The target was a deoxyribose-phosphate aldolase-like protein, or possibly one domain of it, with this sequence: MKLNKYIDHTLLKPEATATDIEKLCLEAKQYEFASVCVNPTYVSLAYELLQDTNVNVCVVVGFPLGANITETKIMEITNALHDGASEIDMVMNISQFKSNNYDLVADEMRACKKAAGEAVVKVYHITTRILLTLFYQHNRKLANTPNFINTPSYSLSTLP

The site spanned two helices and the loops following them, with a strand residue and another loop at its edge. The binder was a nanobody, which started as: QVQLVESGGGLVQAGGSLRLSCAASGRSLRKHPMAWFRQAPGKEREFVAAVNRVRVTDYADSVKGRFTISRDNAKNTVFLQMNSLKPEDTAVYYCAAMRGPLRDMRPEDAAYWGQGTQVTVSS

Co-folded model of the target and the binder:
């Protein structure tokens, strides 16, 4: 099994610099990881560094709170696709879900999937706290791998 | 060896339509944005339209609403549907595989060029 082809090499710290992103991309290229995952401001840089490789660019949308309005999440998606992202990690609106506004959350996810077109979309949802507990348990075994984040998600391609 | 081959050019009356095709061969260009540029006699080569891997598109203002770019990744082919043609659309049309994202589509950012196909729109 080629484990490296299942790794999203991630750097989302707010203080990350362009130099840190360059190092992230060089590592992903060297070890042939599946993708890098970055904040929107670094999608264009990551894409330019990885365009001639098999490493894809993943961007976070509405990260981390999921509280942005739908139109803002759509704009993040469309700008990131224009800048070269081919994978989207979005956070659902956790607050609206906990407020029992399920149709609003579903409508938002459909709109964001439509905006993403052919890009792969992965979604963090209401069970994030439970899954983050399982994620932390899993990552205790990976604690010495600081650039890896294994985040559970669902593909939107299967939503009704 | 990368080759881009345009086809579909020709002579057409104002108001008419043409469909250009660009077939890519040699190596994989699937991550490159594909673009059409055009060059009229005595003018610089100018951007017309582009489409990326996930089918996001961009158009020059002069062709928005009249031209449509599309991409068939399985056939490694890019198309430009040109409707409501005007005499000022007369040019040699070039297909290009672009370096970088869809921002700032300039001729110097092209990694590979086709040979061009002539489009002539008569009044």

Residues are numbered sequentially along each chain. Nothing was measured in a lab: the structures were computed, and each effect was judged from the predicted interface.

In the starting model, the binder's CDR1 lay against the target loop around Asn54, and CDR2 reached target Leu81, Ser86 and Glu118. CDR3 bridged the target's helices, from Tyr47 and Glu48 to His82 and Asp83.

The first variant combined P33S and L102D. Binder Pro33 had only grazed target Tyr47 and Gln51, while Leu102 rested on target His82 and shared a backbone hydrogen bond with it. The pair was predicted to be deleterious. Ser33 brushed Tyr47, and Asp102 kept the His82 contacts and added a hydrogen bond, but binder Val56 lost its packing there and Arg53 changed partners. A nonpolar neighbour may have suited His82 better, though neither replacement was isolated.

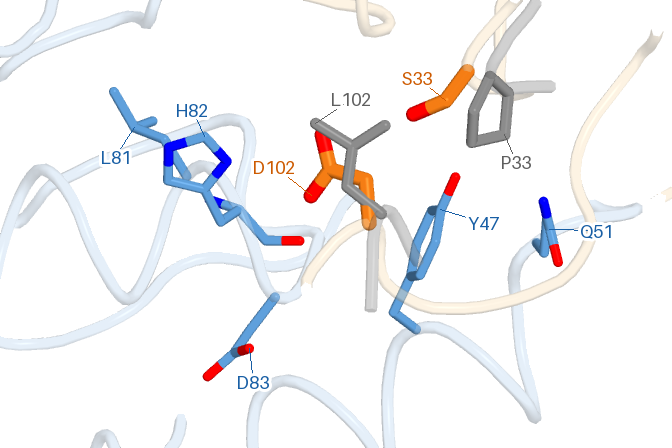
L102D and P33S, with old side chains in gray, new ones in orange, and target residues including Tyr47, Gln51 and His82 in blue. Only one of the repeated predictions is pictured each time, with dashes for its possible hydrogen bonds; only those that persist from model to model count as bonds in the text.

G100T and P101F came next, in CDR3. The backbone of Gly100 had hydrogen-bonded to target Gln51, and Pro101 had nestled against target Tyr47, Glu48 and Asp83. The result was a large predicted loss. The nanobody could no longer be placed reliably, perhaps because the loop's shape depended on a flexible glycine beside a rigid proline.

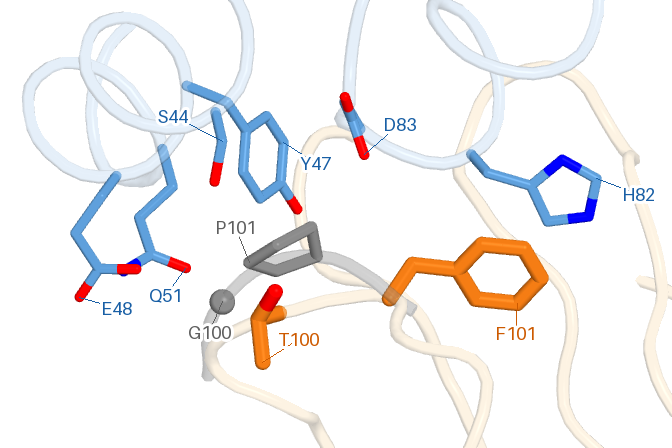
P101F and G100T beside target Tyr47, Glu48, Gln51 and Asp83.

V56L enlarged a CDR2 valine lying on target Leu81 and His82, while G100L replaced the glycine bonded to target Gln51. This variant was predicted to be deleterious. Leu56 kept the same partners, but Leu100 lost the hydrogen bond, and another backbone bond to Gln51 shifted from binder Met98 to Arg99, suggesting a disturbed CDR3.

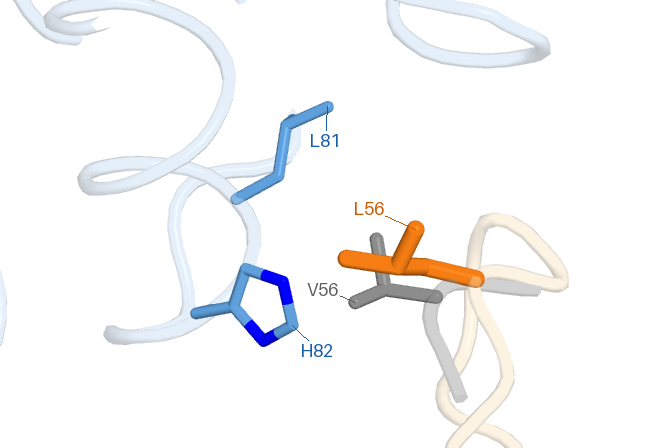
V56L against target Leu81 and His82.

Another variant paired D58M, at a CDR2 position then without a lasting target contact, with G100D at the glycine facing target Gln51. A large loss was predicted, and no dependable binding geometry emerged. An acid near target Glu48 may have been unwelcome, though losing the glycine could have been enough.

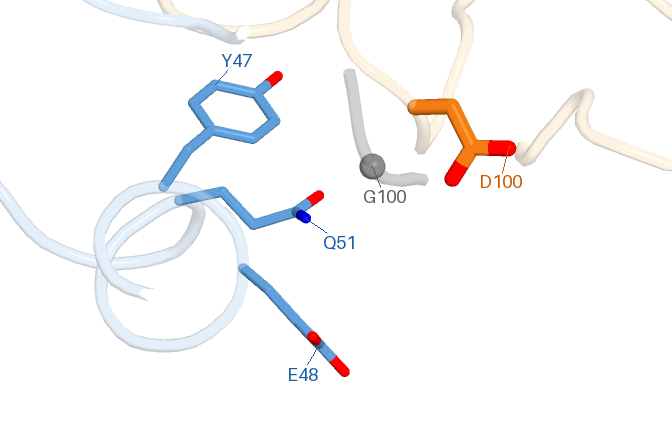
G100D near target Tyr47, Glu48 and Gln51.

H32W and V54T were then tried together. Binder His32 had skimmed target Gln51 and Asp52, and Val54 had leaned on target Ser86, Glu118 and Ala119. The combination was predicted to be beneficial and became the best design so far. Trp32 packed against Gln51 and Asp52, while Thr54 sat on target Leu81, Ser86 and Ala119. The larger ring plausibly filled spare room, and threonine may have suited a partly polar patch, but the credit could not be divided.

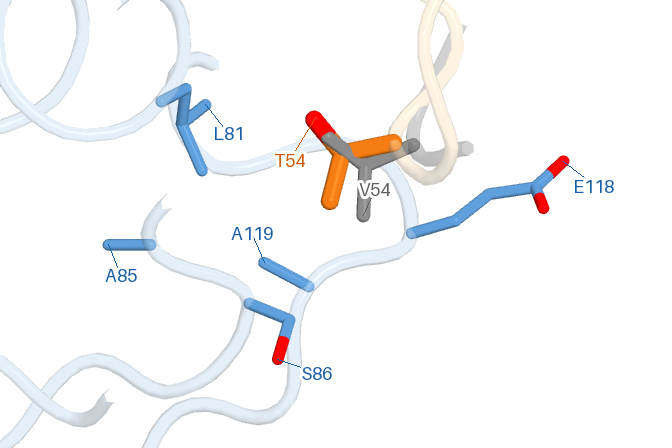
V54T among target Leu81, Ser86, Glu118 and Ala119.

On that design, T54V reverted the threonine lying on target Leu81, Ser86 and Ala119, and L102G removed the side chain covering target His82. A predicted loss followed. Val54 retained the threonine's partners, whereas Gly102 made no stable contact, so the missing leucine seemed the likelier cause.

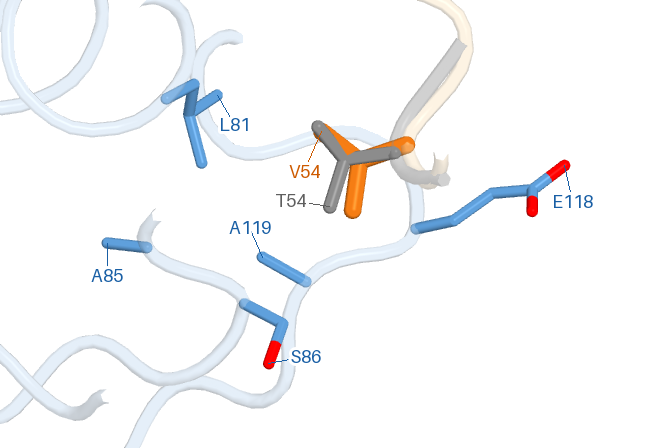
T54V with target Leu81, Ser86 and Ala119.

R53K and G100E altered an arginine that bonded to target Asn56 and lay against Ser86, along with the glycine at target Gln51. Together they were predicted to be strongly deleterious. The modelled complex was too uncertain for its contacts to be read, but the result matched the earlier variants lacking Gly100.

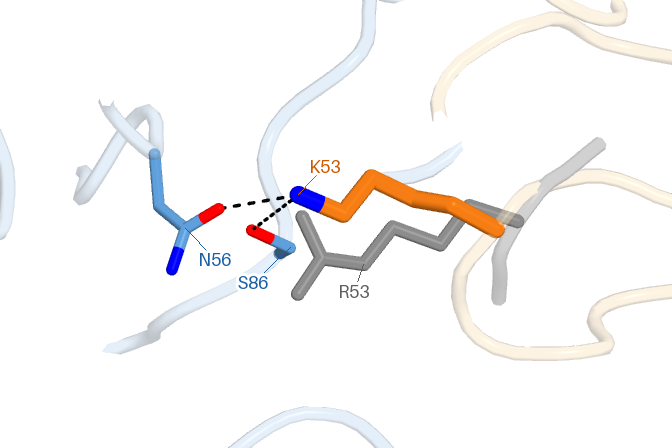
R53K near target Asn56 and Ser86.

R27I stood alone, replacing a CDR1 arginine that formed a salt bridge with target Asp52. The predicted loss was large, and the nanobody had no well-defined placement. Isoleucine offered neither the charge nor the reach to pair with that carboxylate, which probably contributed.

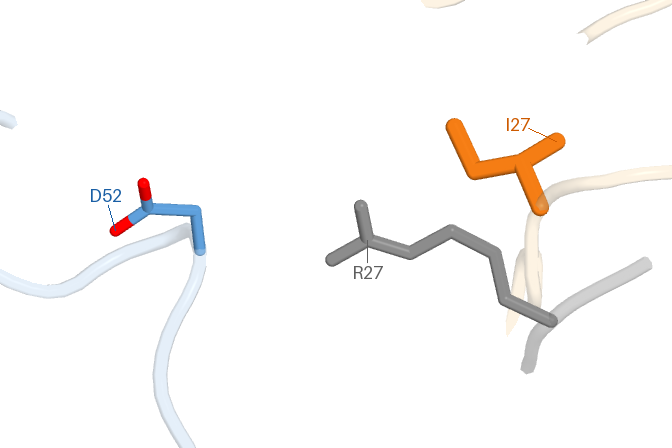
R27I beside target Asp52.

L102E put an acid in place of the leucine resting on target His82. It was predicted to be deleterious. Glu102 found no consistent partner, and although CDR1 gained contacts, binder Asn52 and Arg53 lost their hydrogen bonds to target Leu81 and Asn56. This single replacement supported the idea that the histidine ring favored a hydrophobic cover.

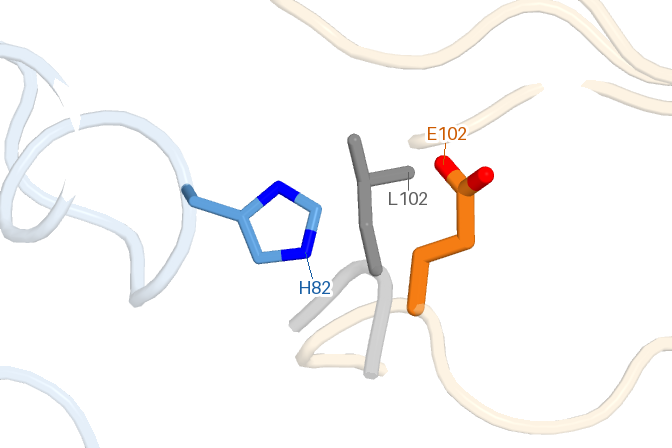
L102E next to target His82.

R27H and D58G changed the arginine paired with target Asp52 and an aspartate that by now hydrogen-bonded to target His82. The prediction was a loss. Neither new residue stayed in touch with the target. The effect was milder than with R27I, so the broken salt bridge alone did not explain the size of that earlier loss.

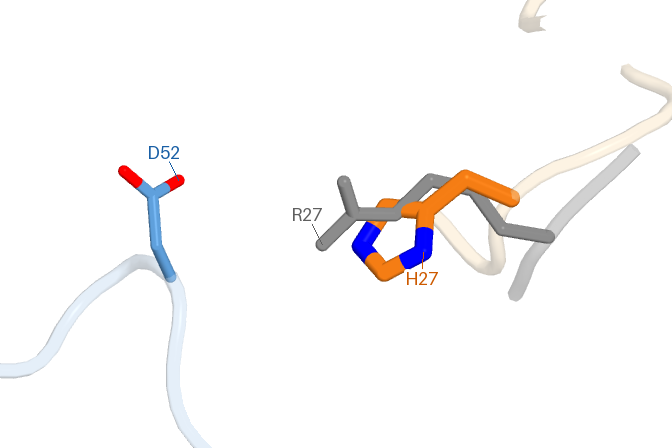
R27H beside target Asp52.

P33V replaced the CDR1 proline that lightly touched target Tyr47 and Gln51. It brought a predicted gain and was carried forward. Val33 merely brushed Tyr47, and binder Trp32 stopped packing against Gln51, so the contacts did not account for the improvement.

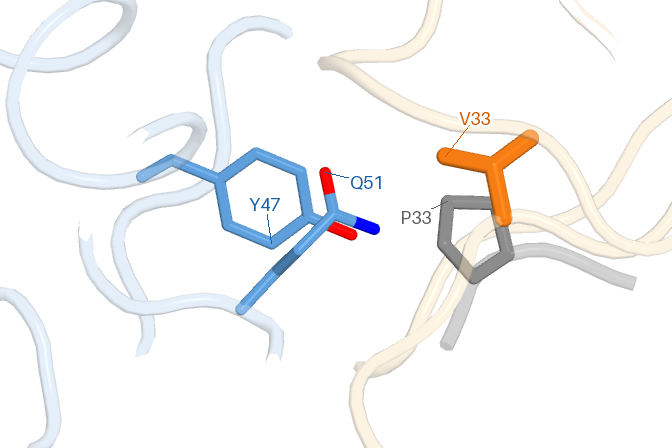
P33V near target Tyr47 and Gln51.

R53Q and V56M followed in CDR2. Arg53 had been hydrogen-bonded to target Asn56 and Ser86, and Val56 had lain on target Leu81 and His82. The pair was predicted to be beneficial, and both joined the best design so far. Gln53 only grazed the arginine's partners, while Met56 kept the valine's. Flexible methionine may have fitted that surface better, although it was never tested alone.

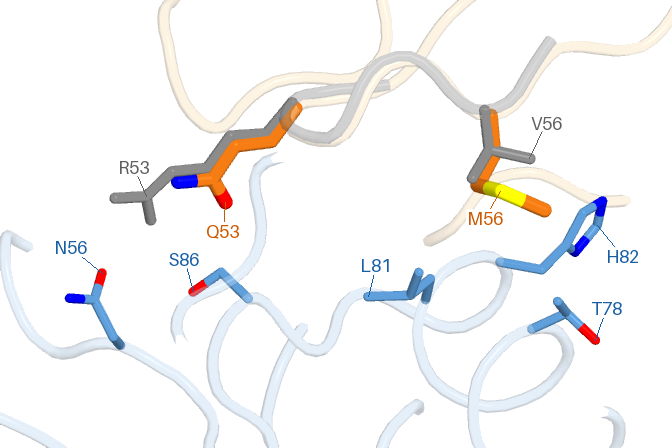
V56M and R53Q with target Asn56, Leu81, His82 and Ser86.

W32H and R55G replaced the tryptophan lying against target Asp52 and the arginine that packed and formed a salt bridge with target Glu118. This gave a predicted loss. His32 hydrogen-bonded to Asp52, but Gly55 held nothing. Either the smaller ring or the missing charge pair could have been responsible.

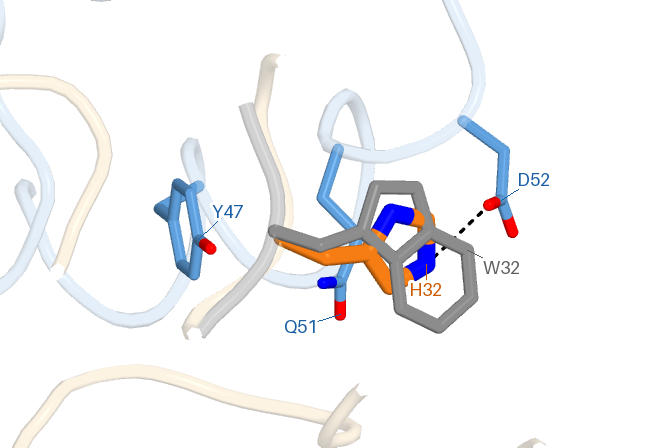
W32H beside target Tyr47, Gln51 and Asp52.

K31F changed a lysine that hydrogen-bonded to the target backbone at Leu50, Thr53 and Val55, and through its own backbone to target Tyr47. The replacement was predicted to be deleterious. Phe31 kept the Tyr47 bond and packed broadly along the loop, but lost the other bonds. Packing apparently could not substitute for an ammonium group among backbone carbonyls.

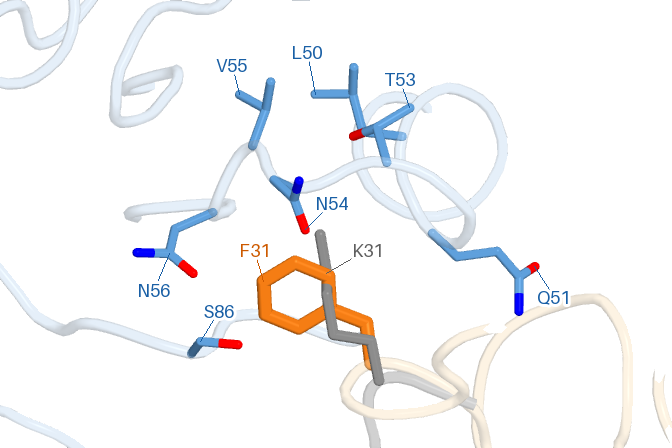
K31F among target Leu50, Gln51, Thr53, Asn54 and Val55.

P101Q exchanged the proline seated on target Tyr47, Glu48 and Asp83 for a longer polar residue. A loss was predicted. Gln101 formed hydrogen bonds to target Ser44 and Glu48 but left Tyr47, and the backbone of binder Leu102 lost its bond to target His82. The proline ring probably provided both aromatic packing and loop shape.

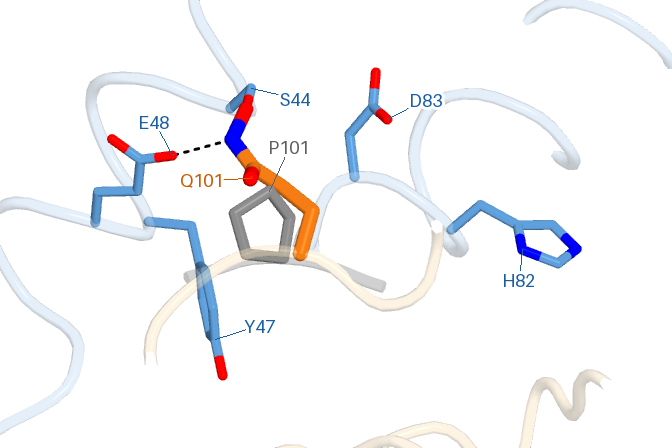
P101Q with target Ser44, Tyr47, Glu48 and Asp83.

G100R and P101D put charges in place of the glycine bonded to target Gln51 and the proline on target Tyr47, Glu48 and Asp83. The variant was predicted to be strongly deleterious. Arg100 made only glancing contacts, and Asp101, despite bonding to target Ser44, sat close to Glu48 and Asp83. Charge repulsion likely added to the cost of altering the loop.

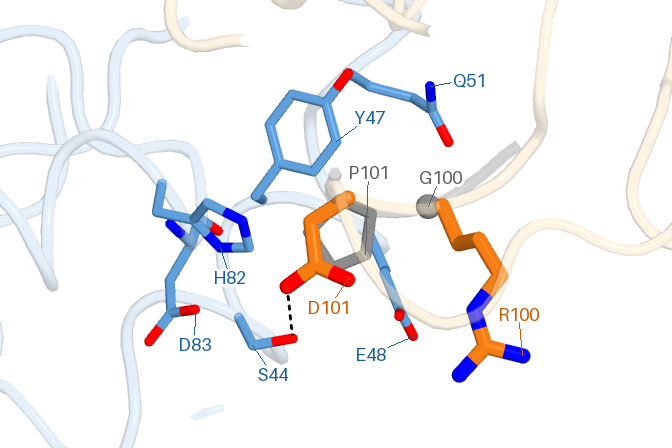
P101D and G100R near target Ser44, Glu48, Gln51 and Asp83.

R99K swapped one basic residue for another at a CDR3 position that scarcely reached target Gln51. It was predicted to be neutral and was not kept. Lys99 was just as peripheral, which probably explained the tolerance.

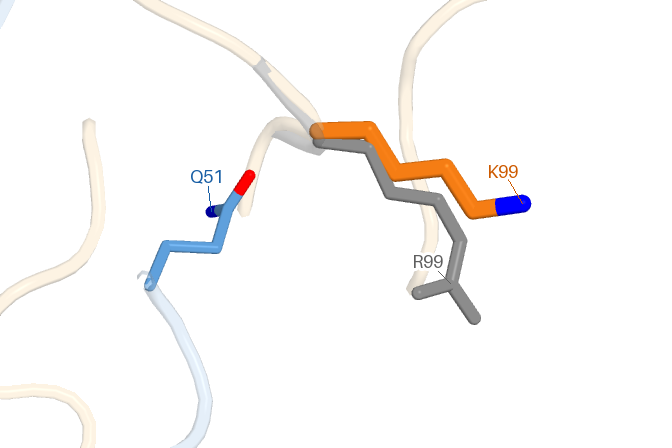
R99K beside target Gln51.

The best design overall carried H32W, P33V, R53Q, V54T and V56M. It showed a large predicted gain over the start and a confidently modelled interface, with this sequence: QVQLVESGGGLVQAGGSLRLSCAASGRSLRKWVMAWFRQAPGKEREFVAAVNQTRMTDYADSVKGRFTISRDNAKNTVFLQMNSLKPEDTAVYYCAAMRGPLRDMRPEDAAYWGQGTQVTVSS

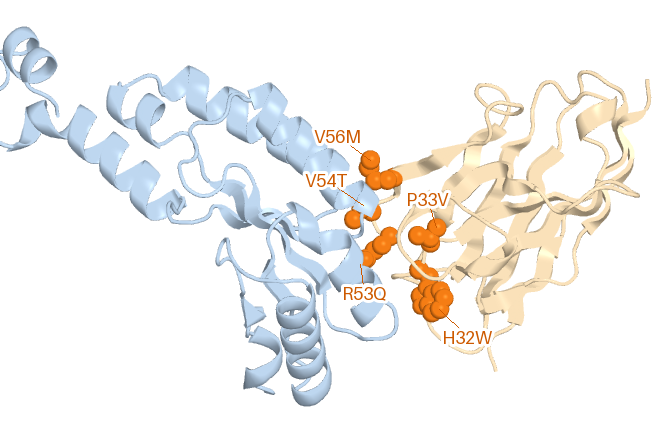
The final complex, with the target in pale blue, the binder in pale orange and the side chains that differ from the start as orange spheres.

Against this target, the predictions favored a binder engaging through all three CDRs. In CDR1 they favored basic residues, Arg27 for target Asp52 and Lys31 for the loop's carbonyls, along with Val33 and possibly a large aromatic at 32. In CDR2 the preferred design placed small, polar Thr54 and hydrophobic Met56 on the target patch around Leu81, with Gln53 alongside and Arg55 paired with target Glu118, though none of these was tested singly. In CDR3 they favored Gly100 for its backbone bond to target Gln51, Pro101 on target Tyr47 and hydrophobic Leu102 on target His82, while Arg103, never varied, paired with target Asp83. They argued against acids at binder positions 101 and 102, giving up the salt bridges, or trading the hydrogen bonds of Lys31 for bulk. A side chain at 100 also looked best avoided, since every variant with one was a predicted loss, albeit always alongside a second replacement.